Target: inorganic pyrophosphatase, from bacteria. Sequence: MSQFSIYCKDKLVGHSKLESSDPPMGVAFGDFIPNNTYEDVKPEIVVSYGHQEHLELKVFTESGKQIPCIAVAIQDNTAELPEWLIVEVLGIPYPEYEEIFPQHVEAYKNKFKK
Binder: a nanobody. Starting sequence: EVQLVESGGGLVRAGGSLRLSCAASLRSPSLFIRSMGWFRQDPGKEREFVAAILLSVDLASYPDSVKGRFTISKDNARNAVYLQMNNLKPEDTAVYYCAVLAYDVKESEDLDYWGQGTQVTVSS

Folding the sequences together gives this model.
């Protein structure tokens, strides 16, 4: 199972499987599993959701390739609900989306065959 | 669960403009809205995508049939989106449905919500 690495600028801050998707919008998202370094950036992450460009969030595949996208965002609402820690990768272009997430594209196609 | 309030629509002559609104009320503390937008449909036909916008960043999408004429915008404080429809054509006549894609963090579940629909009629 693929695990993606999340960076804030040059610092690794955690991982995600990016297990959820919205393929037409080029979106992959999932539970964010933070490391200890995340605590250094967490206060800014919490207050900046929706406006996180200055954090230069980036996502890499297991092979070390950066995922092309319009934005990466972390939604940390753990003060309200402990499970609410989500990373989103937004606006991944095609064909790269289908190359990285063929399972998401296939699942989306099957959603509408019901 | 999400409750939707739609407004706008009506009858307009070709070349005119209309503005649709859709506001969502969240009834669960574990839900967040990922995207909002519109589809349109004539009776007996498939729904056609019209516009969508992500709430987390300024990323909107439109099909070629409306690009340049329709603009979607958002008000995150109200969980509301607006569709400005300019230079309307008779082929834009349809029932327009607000669509909301939400995620339940506690149940780890994608949820789709649809409005009741708003008639837009464009006369020649």
């Amino acid at each position: 199972m693929s695990q993606f690495s999340i960076y804030c600028k040059d610092k690794l801050v955690g991982h995600s499987k990016l297990e959820s998707s919205d393929p037409p919008m080029g979106v992959a998202f999932g539970d964010f599993i933070p490391n200890n370094t995340y605590e250094d950036v967490k206060p800014e992450i919490v207050v900046s959701y929706g406006h996180q460009e200055h954090l230069e969030l980036k996502v890499f595949t297991e092979s070390g390739k950066q995922i092309p996208c319009i934005a990466v965002a972390i939604q940390d609402n753990t003060a309200e609900l402990p499970e609410w820690l989500i990373v989103e990768v937004l606006g991944i272009p095609y064909p790269e989306y289908e190359e990285i997430f063929p399972q998401h594209v296939e699942a989306y196609k099957n959603k509408f065959k019901k | 669960e999400v409750q939707l309030v739609e407004s706008g629509g009506g009858l307009v002559r070709a070349g005119g403009s209309l503005r649709l609104s859709c506001a969502a009320s969240l009834r669960s503390p574990s839900l967040f809205i990922r995207s909002m937008g519109w589809f349109r449909q004539d009776p007996g036909k498939e729904r056609e995508f019209v516009a969508a916008i992500l709430l987390s960043v300024d990323l909107a999408s439109y099909p070629d049939s409306v690009k340049g004429r329709f603009t979607i915008s958002k008000d995150n404080a109200r969980n509301a989106v607006y569709l400005q429809m300019n230079n309307l054509k008779p082929e834009d006549t349809a029932v327009y449905y607000c669509a909301v894609l939400a995620y339940d963090v506690k149940e780890s579940e994608d949820l789709d919500y649809w409005g009741q629909g708003t008639q837009v009629t464009v006369s020649s």

Every structure and every binding outcome described here is calculated by a model; none has been measured in a laboratory. Residues are numbered sequentially along each chain.

## Candidate 1: Arg34 to Ile

Binder residue 34 sits in CDR1. What happens when its long, positively charged side chain becomes a branched, greasy one?

Result: The substitution is predicted to be very helpful, and Ile34 enters the parent. Arg34 packs against the target's Phe29, and Ile34 does the same, so the partner stays while the chemistry changes. An uncharged side chain probably suits the aromatic ring better. Nearby, binder Phe32 gains contact with Ile86, Ser35 gains a hydrogen bond to Asp22, and Phe39 now packs against Phe112.

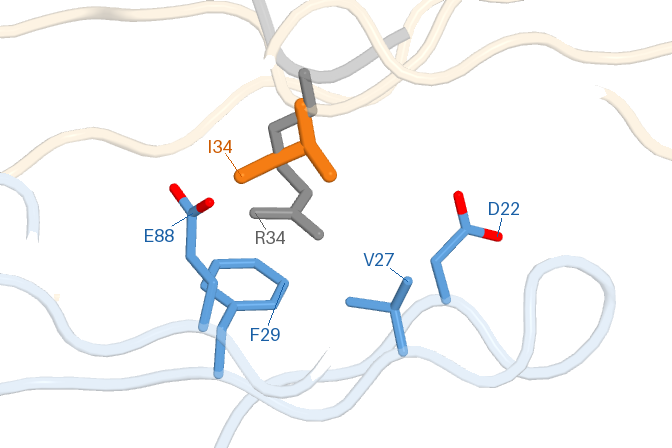
Arg34 to Ile, with the old side chain in gray, the new one in orange and target residues Asp22, Val27, Phe29 and Glu88 in blue. These views use one predicted model apiece and draw its polar contacts as dashes; only those that persist from model to model count as bonds in the text.

## Candidate 2: Ala52 to Tyr with Asp110 to Leu

Residue 52 is in CDR2 and residue 110 in CDR3. Do two larger side chains, one aromatic and one aliphatic, improve the parent?

Result: Predicted binding is essentially unchanged, so the parent stays. Ala52 only grazes the target's Met25, whereas Tyr52 packs against it. Asp110 rests on Ser20, while Leu110 turns to Phe29. Binder Val105 also gains Glu83. Against that, Phe39 loses Phe112, and two hydrogen bonds disappear: Ser61 to the backbone of Pro24, and Tyr103 to Asp31. The gains and losses may offset each other, but the pair cannot be separated.

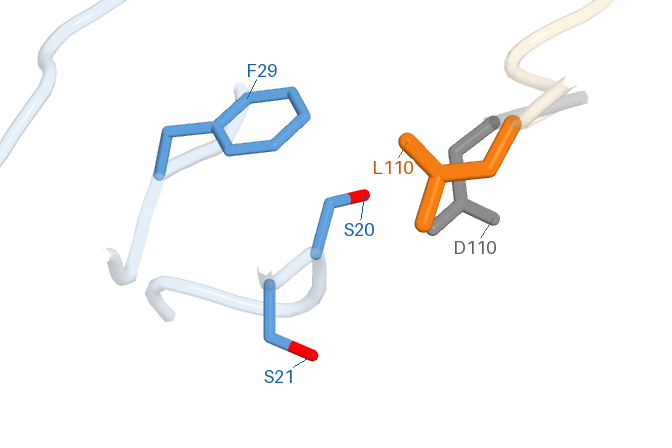
Asp110 to Leu, beside target residues Ser20, Ser21 and Phe29.

## Candidate 3: Pro29 to Tyr

Residue 29 is in CDR1. Is a large aromatic side chain worth more here than a compact proline?

Result: The substitution is predicted to be harmless but no improvement, and proline stays. Pro29 has only slight contact with the target's Leu81 and Trp84. Tyr29 packs properly against Leu81. The added contact does not show up as stronger predicted binding, and the contacts alone do not say why.

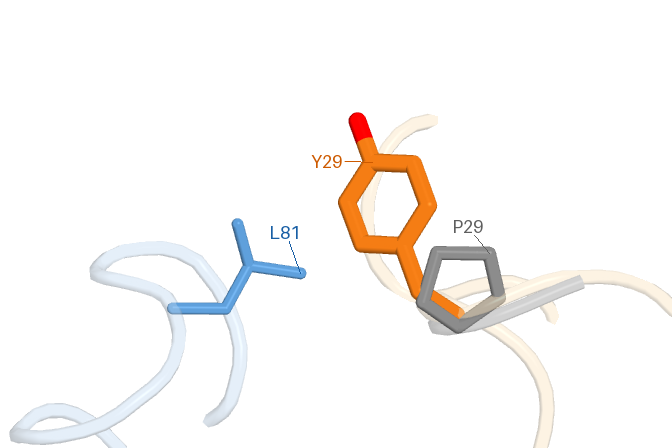
Pro29 to Tyr, next to the target's Leu81.

## Candidate 4: Ser35 to Asp

Residue 35, also in CDR1, is a small polar serine in the parent. What does a negative charge do in its place?

Result: This candidate performs about as well as the parent in silico, and Ser35 is kept. Serine makes a hydrogen bond to the target's Asp22; aspartate loses it and places a second negative charge close by. Like charges repel, so a penalty would be a reasonable guess. The contacts do not explain why none appears.

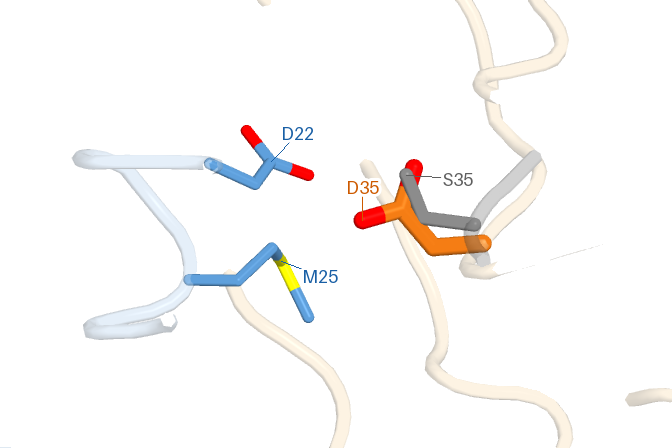
Ser35 to Asp, near target residues Asp22 and Met25.

## Candidate 5: Ser108 to Gly

In CDR3, what is lost when residue 108 gives up its side chain altogether?

Result: Very little, according to the prediction: the two designs are level, and the parent keeps serine. Ser108 forms a hydrogen bond to the target's Asp31, and Gly108 has no steady contact with the target at all. That bond therefore seems to add little to the predicted binding.

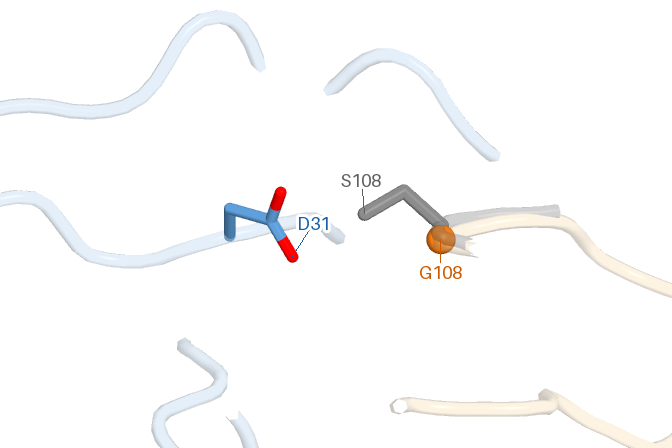
Ser108 to Gly, facing the target's Asp31.

## Candidate 6: Val105 to Met

Residue 105 is in CDR3. Can a longer, more flexible greasy side chain replace compact valine?

Result: Predicted binding is weaker, so Val105 remains. Both side chains pack against the target's Trp84 and Ile86, which means the direct partners are unchanged. Around them, binder Tyr103 loses Ile86 and Ser108 loses its hydrogen bond to Asp31, though losing the latter is harmless in candidate 5. Methionine's extra length may simply fit less well here.

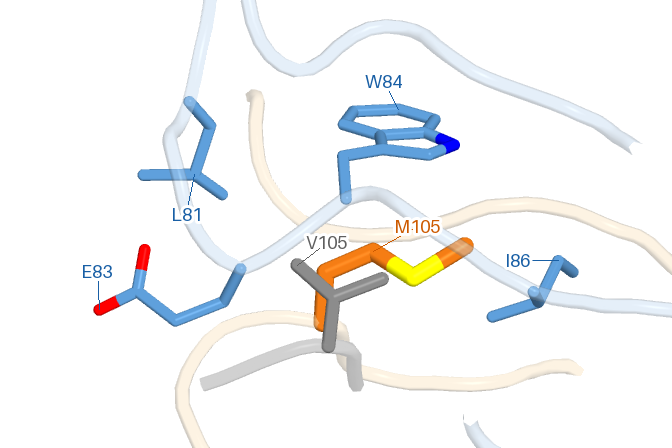
Val105 to Met, among target residues Leu81, Glu83, Trp84 and Ile86.

## Candidate 7: Ser56 to Arg with Asp110 to Ile

Here CDR2 gains a positive charge at residue 56 while CDR3 swaps a negative charge for a greasy side chain at residue 110. How does the pair compare with the parent?

Result: It neither outperforms nor underperforms in silico, and neither substitution is carried forward. Ser56 packs against the target's Tyr49 and hydrogen-bonds to Glu88. Arg56 keeps Tyr49, adds a hydrogen bond to it, and forms a salt bridge with Glu88. Ile110 holds Ser20 and adds Phe29. Binder Phe32, Ile34 and Val105 each pick up a contact too, but Ser61 loses its hydrogen bond to the backbone of Pro24, and Tyr103 loses both Asp31 and Ile86. These losses may cancel the new attraction.

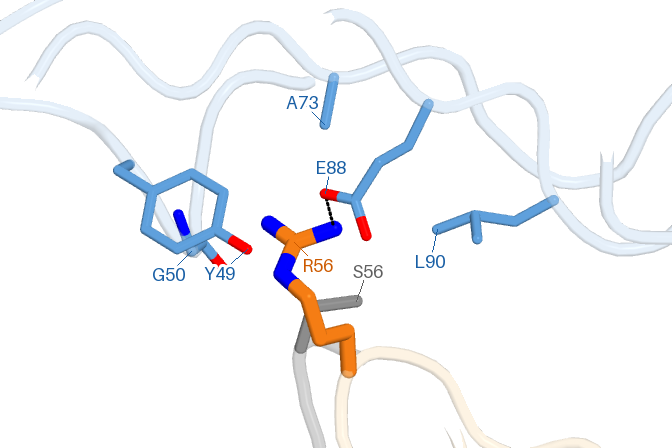
Ser56 to Arg, with target residues Tyr49, Gly50, Ala73, Glu88 and Leu90.

## Candidate 8: Asp110 to Glu

Residue 110 now changes alone, keeping its negative charge and growing slightly longer. Does the extra length matter?

Result: The change is predicted to be harmless, and the parent stands. Glu110 packs against the target's Ser20 just as Asp110 does. Binder Asp112 loses its packing against Lys111, without visible cost. With charge and partner both preserved, a flat outcome is unsurprising.

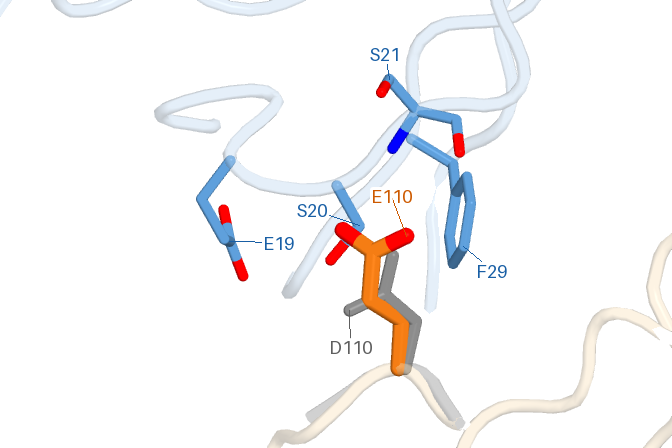
Asp110 to Glu, beside target residues Glu19, Ser20, Ser21 and Phe29.

## Candidate 9: Leu59 to Pro

Residue 59 is in CDR2. Can rigid proline stand in for leucine?

Result: The substitution is predicted to be very harmful, and Leu59 stays. Leucine packs against the target's Met25 and Ile70; proline keeps only Ile70. Proline is smaller and also restricts the chain, so it may disturb the loop as well as shorten the contact. The one lost partner looks too modest to account for so large a drop by itself.

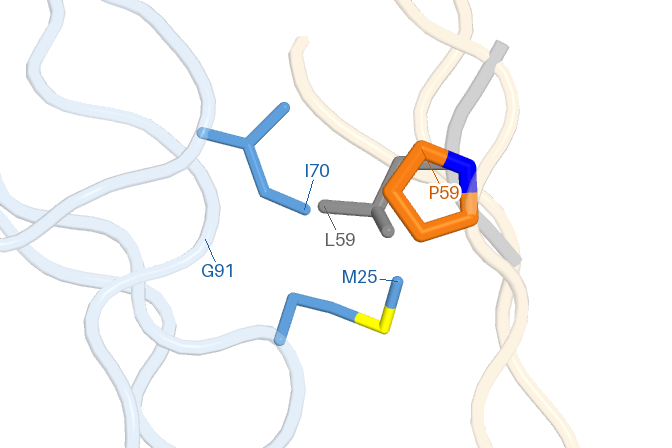
Leu59 to Pro, close to target residues Met25, Ile70 and Gly91.

## Candidate 10: Leu54 to Ala

Residue 54 is another CDR2 leucine. What follows from trimming it to a single methyl group?

Result: Predicted binding is stronger, and Ala54 joins Ile34 in the parent. Leu54 packs against the target's Met25, Val27 and Leu90, while Ala54 merely brushes Met25 and Leu90. Meanwhile, binder Leu59 gives up Ile70 and gains Leu90 and Gly91. The smaller side chain may make room for Leu59 to settle differently, so less contact at one position need not mean a poorer interface.

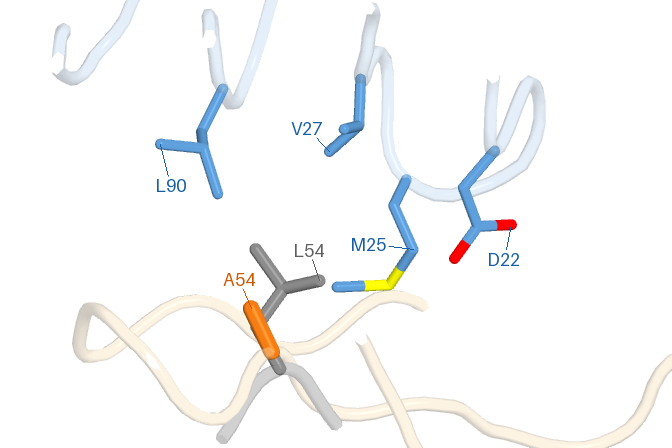
Leu54 to Ala, near target residues Asp22, Met25, Val27 and Leu90.

## Candidate 11: Lys106 to Arg

In CDR3, does it matter which positively charged side chain occupies residue 106?

Result: Apparently not: the prediction shows no real difference, and lysine is retained. Lys106 packs against the target's Leu81, whereas Arg106 hardly meets it. The charge is the same in both, which may be why so little changes.

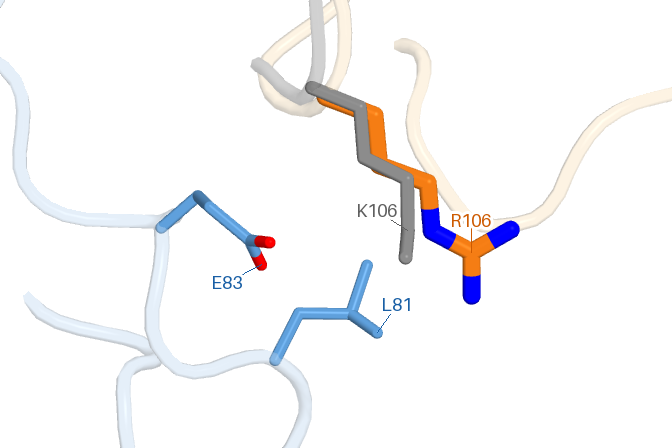
Lys106 to Arg, beside target residues Leu81 and Glu83.

## Candidate 12: Phe32 to Leu with Ser35 to Lys

Both residues lie in CDR1. What is the combined effect of losing an aromatic ring and adding a positive charge?

Result: The pair underperforms the parent in silico, and both substitutions are dropped. Leu32 still packs against the target's Gln75, Trp84 and Ile86, as Phe32 does. Lys35 replaces serine's hydrogen bond to Asp22 with a salt bridge and also reaches Met25. Elsewhere, binder Phe49 loses Pro24 and Leu59 loses Gly91. An added salt bridge evidently does not guarantee a better prediction, but which substitution does the harm is unresolved.

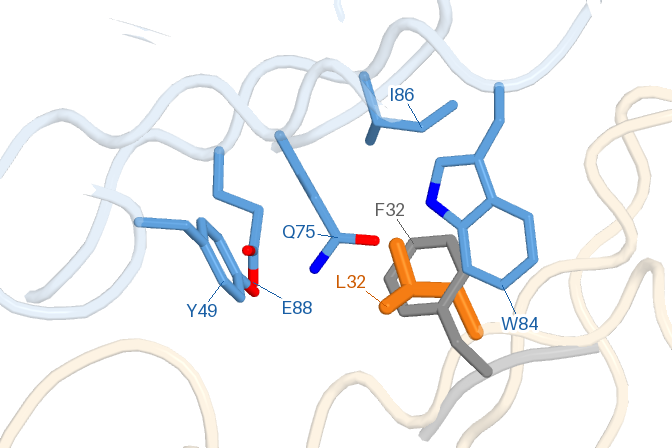
Phe32 to Leu, with target residues Tyr49, Gln75, Trp84, Ile86 and Glu88.

## Candidate 13: Asp110 to Ser

Residue 110 returns, this time losing its charge but staying small and polar. Is the charge needed?

Result: The prediction suggests not, as the candidate matches the parent, which is left as it is. Asp110 packs against the target's Ser20, and Ser110 touches Ser20 and Phe29 only lightly. A negative charge seems dispensable here.

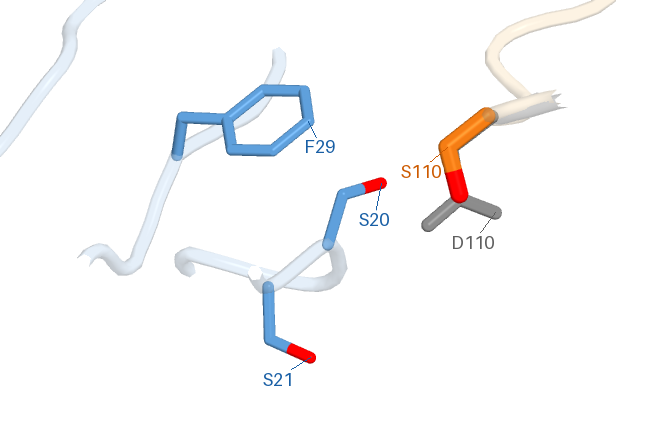
Asp110 to Ser, facing target residues Ser20, Ser21 and Phe29.

## Candidate 14: Ala52 to Ser

What does one added hydroxyl group do at residue 52 in CDR2?

Result: The substitution is predicted to be neutral, and alanine stays. Ala52 and Ser52 both pack against the target's Met25, with no other change in contacts. The two side chains are close in size, which fits the flat outcome.

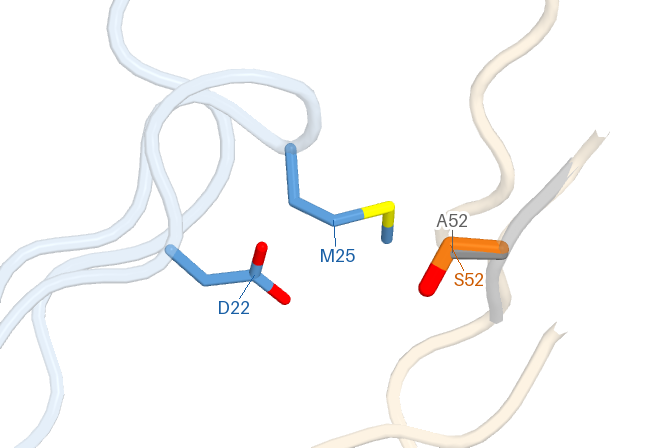
Ala52 to Ser, near target residues Asp22 and Met25.

## Candidate 15: Ser61 to Leu

Residue 61, at the far end of CDR2, is a small polar serine. Would a bulky greasy side chain serve better?

Result: Predicted binding is much weaker, so Ser61 is kept. Serine's side chain hydrogen-bonds to the backbone of the target's Pro24 and packs against Met25; leucine keeps only Met25. Binder Leu59 also loses Gly91. Since candidates 2 and 7 lose the same hydrogen bond without a penalty, leucine's bulk is probably part of the problem.

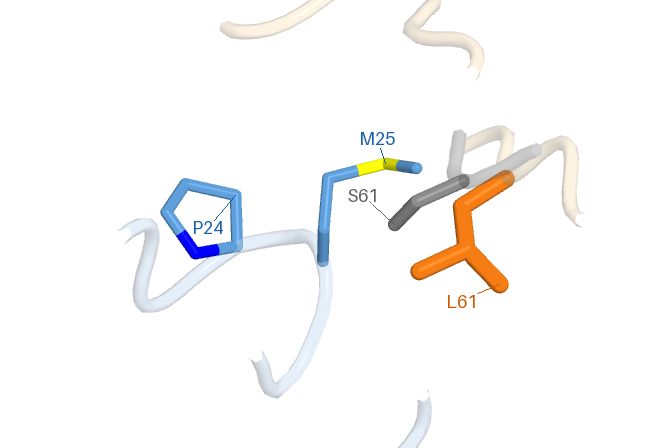
Ser61 to Leu, beside target residues Pro24 and Met25.

## Candidate 16: Val105 to Asn

Residue 105 is tested again, now with a polar side chain close to valine in size. Does polarity matter?

Result: The substitution is predicted to be very harmful, and valine remains. Asn105 still packs against the target's Trp84 and Ile86, so the contact list barely registers the damage; only binder Lys106 loses Leu81. A polar amide pressed against these largely nonpolar neighbors is the likelier cause.

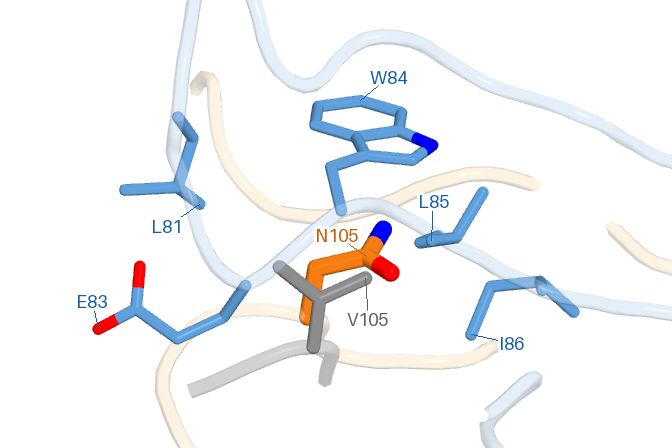
Val105 to Asn, among target residues Leu81, Glu83, Trp84, Leu85 and Ile86.

## Candidate 17: Phe32 to Val with Asp110 to Ala

One CDR1 side chain and one CDR3 side chain both shrink. How does this slimmer pair compare?

Result: It outperforms the parent in silico, and both substitutions are carried forward. Val32 keeps the target's Trp84 and Ile86 but releases Gln75, and Ala110 only skims Ser20 and Phe29. In return, binder Phe39 gains Tyr108, Tyr103 gains Gly30 and Lys106 gains Glu83, while Leu59 loses Gly91. The smaller side chains may let the surrounding residues settle closer. Changes at 110 alone are neutral in candidates 8 and 13, which hints at residue 32 without proving it.

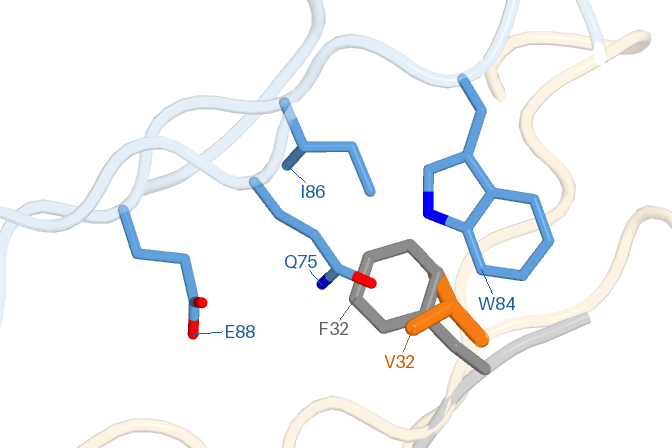
Phe32 to Val, with target residues Gln75, Trp84, Ile86 and Glu88.

## Candidate 18: Pro29 to Phe with Leu59 to Phe

Two phenylalanines arrive together, in CDR1 and CDR2. Do the added rings help?

Result: Predicted binding is about the same, and the parent is unchanged. Phe29 grazes the target's Leu81 and Trp84 no more firmly than proline does. Phe59 keeps leucine's partners, Met25 and Leu90, and adds Ile70 and Gly91. The extra contact brings no predicted gain, and the contacts do not reveal why.

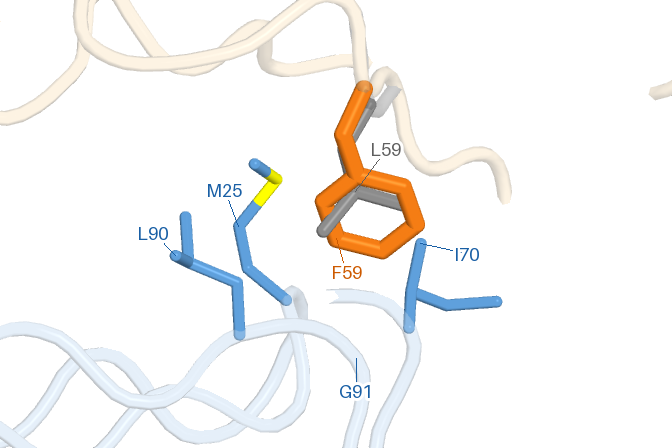
Leu59 to Phe, surrounded by target residues Met25, Ile70, Leu90 and Gly91.

## The best design

The overall best is candidate 17, which carries Val32, Ile34, Ala54 and Ala110 and is predicted to bind far better than the starting design.

Final sequence: EVQLVESGGGLVRAGGSLRLSCAASLRSPSLVIISMGWFRQDPGKEREFVAAIALSVDLASYPDSVKGRFTISKDNARNAVYLQMNNLKPEDTAVYYCAVLAYDVKESEALDYWGQGTQVTVSS

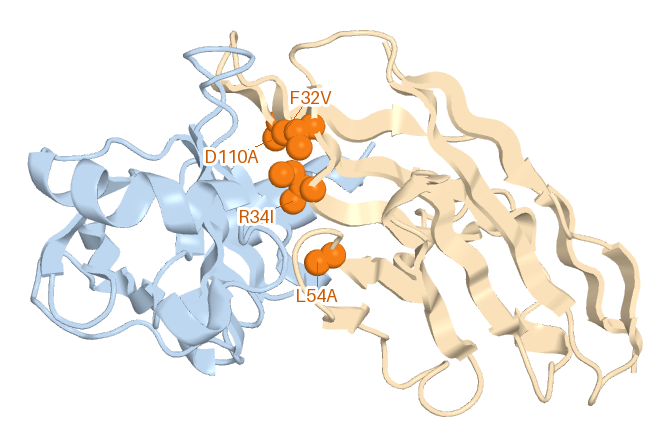
The whole final complex, with the target in pale blue, the binder in pale orange and the side chains that differ from the start as orange spheres.

## What this target wants from a binder

The predictions favor compact, nonpolar side chains at the center of this interface. Residue 105 is the clearest case: valine suits Trp84 and Ile86 better than longer methionine, and far better than polar asparagine. At residue 34, isoleucine is strongly preferred to arginine beside Phe29. Valine at 32 looks favorable, though it is tested only together with Ala110.

In CDR2, size needs care. Alanine is preferred to leucine at 54, while 59 needs a nonpolar side chain such as leucine; phenylalanine appears tolerated in a paired test, but proline should be avoided. Residue 61 should stay small and polar, as leucine there is predicted to be very harmful.

Other positions are forgiving. Residue 110 accepts varied side chains, and single changes at 29, 35, 52, 106 and 108 make little difference. Arginine at 56 brings no gain in its paired test, and lysine at 35 belongs to a pair that does worse, so extra charge is not a dependable route to improvement. Tyr103, near Phe29 and Asp31, and Asp112, which forms a salt bridge with Lys111, also make contacts in the final model, but neither is tested directly.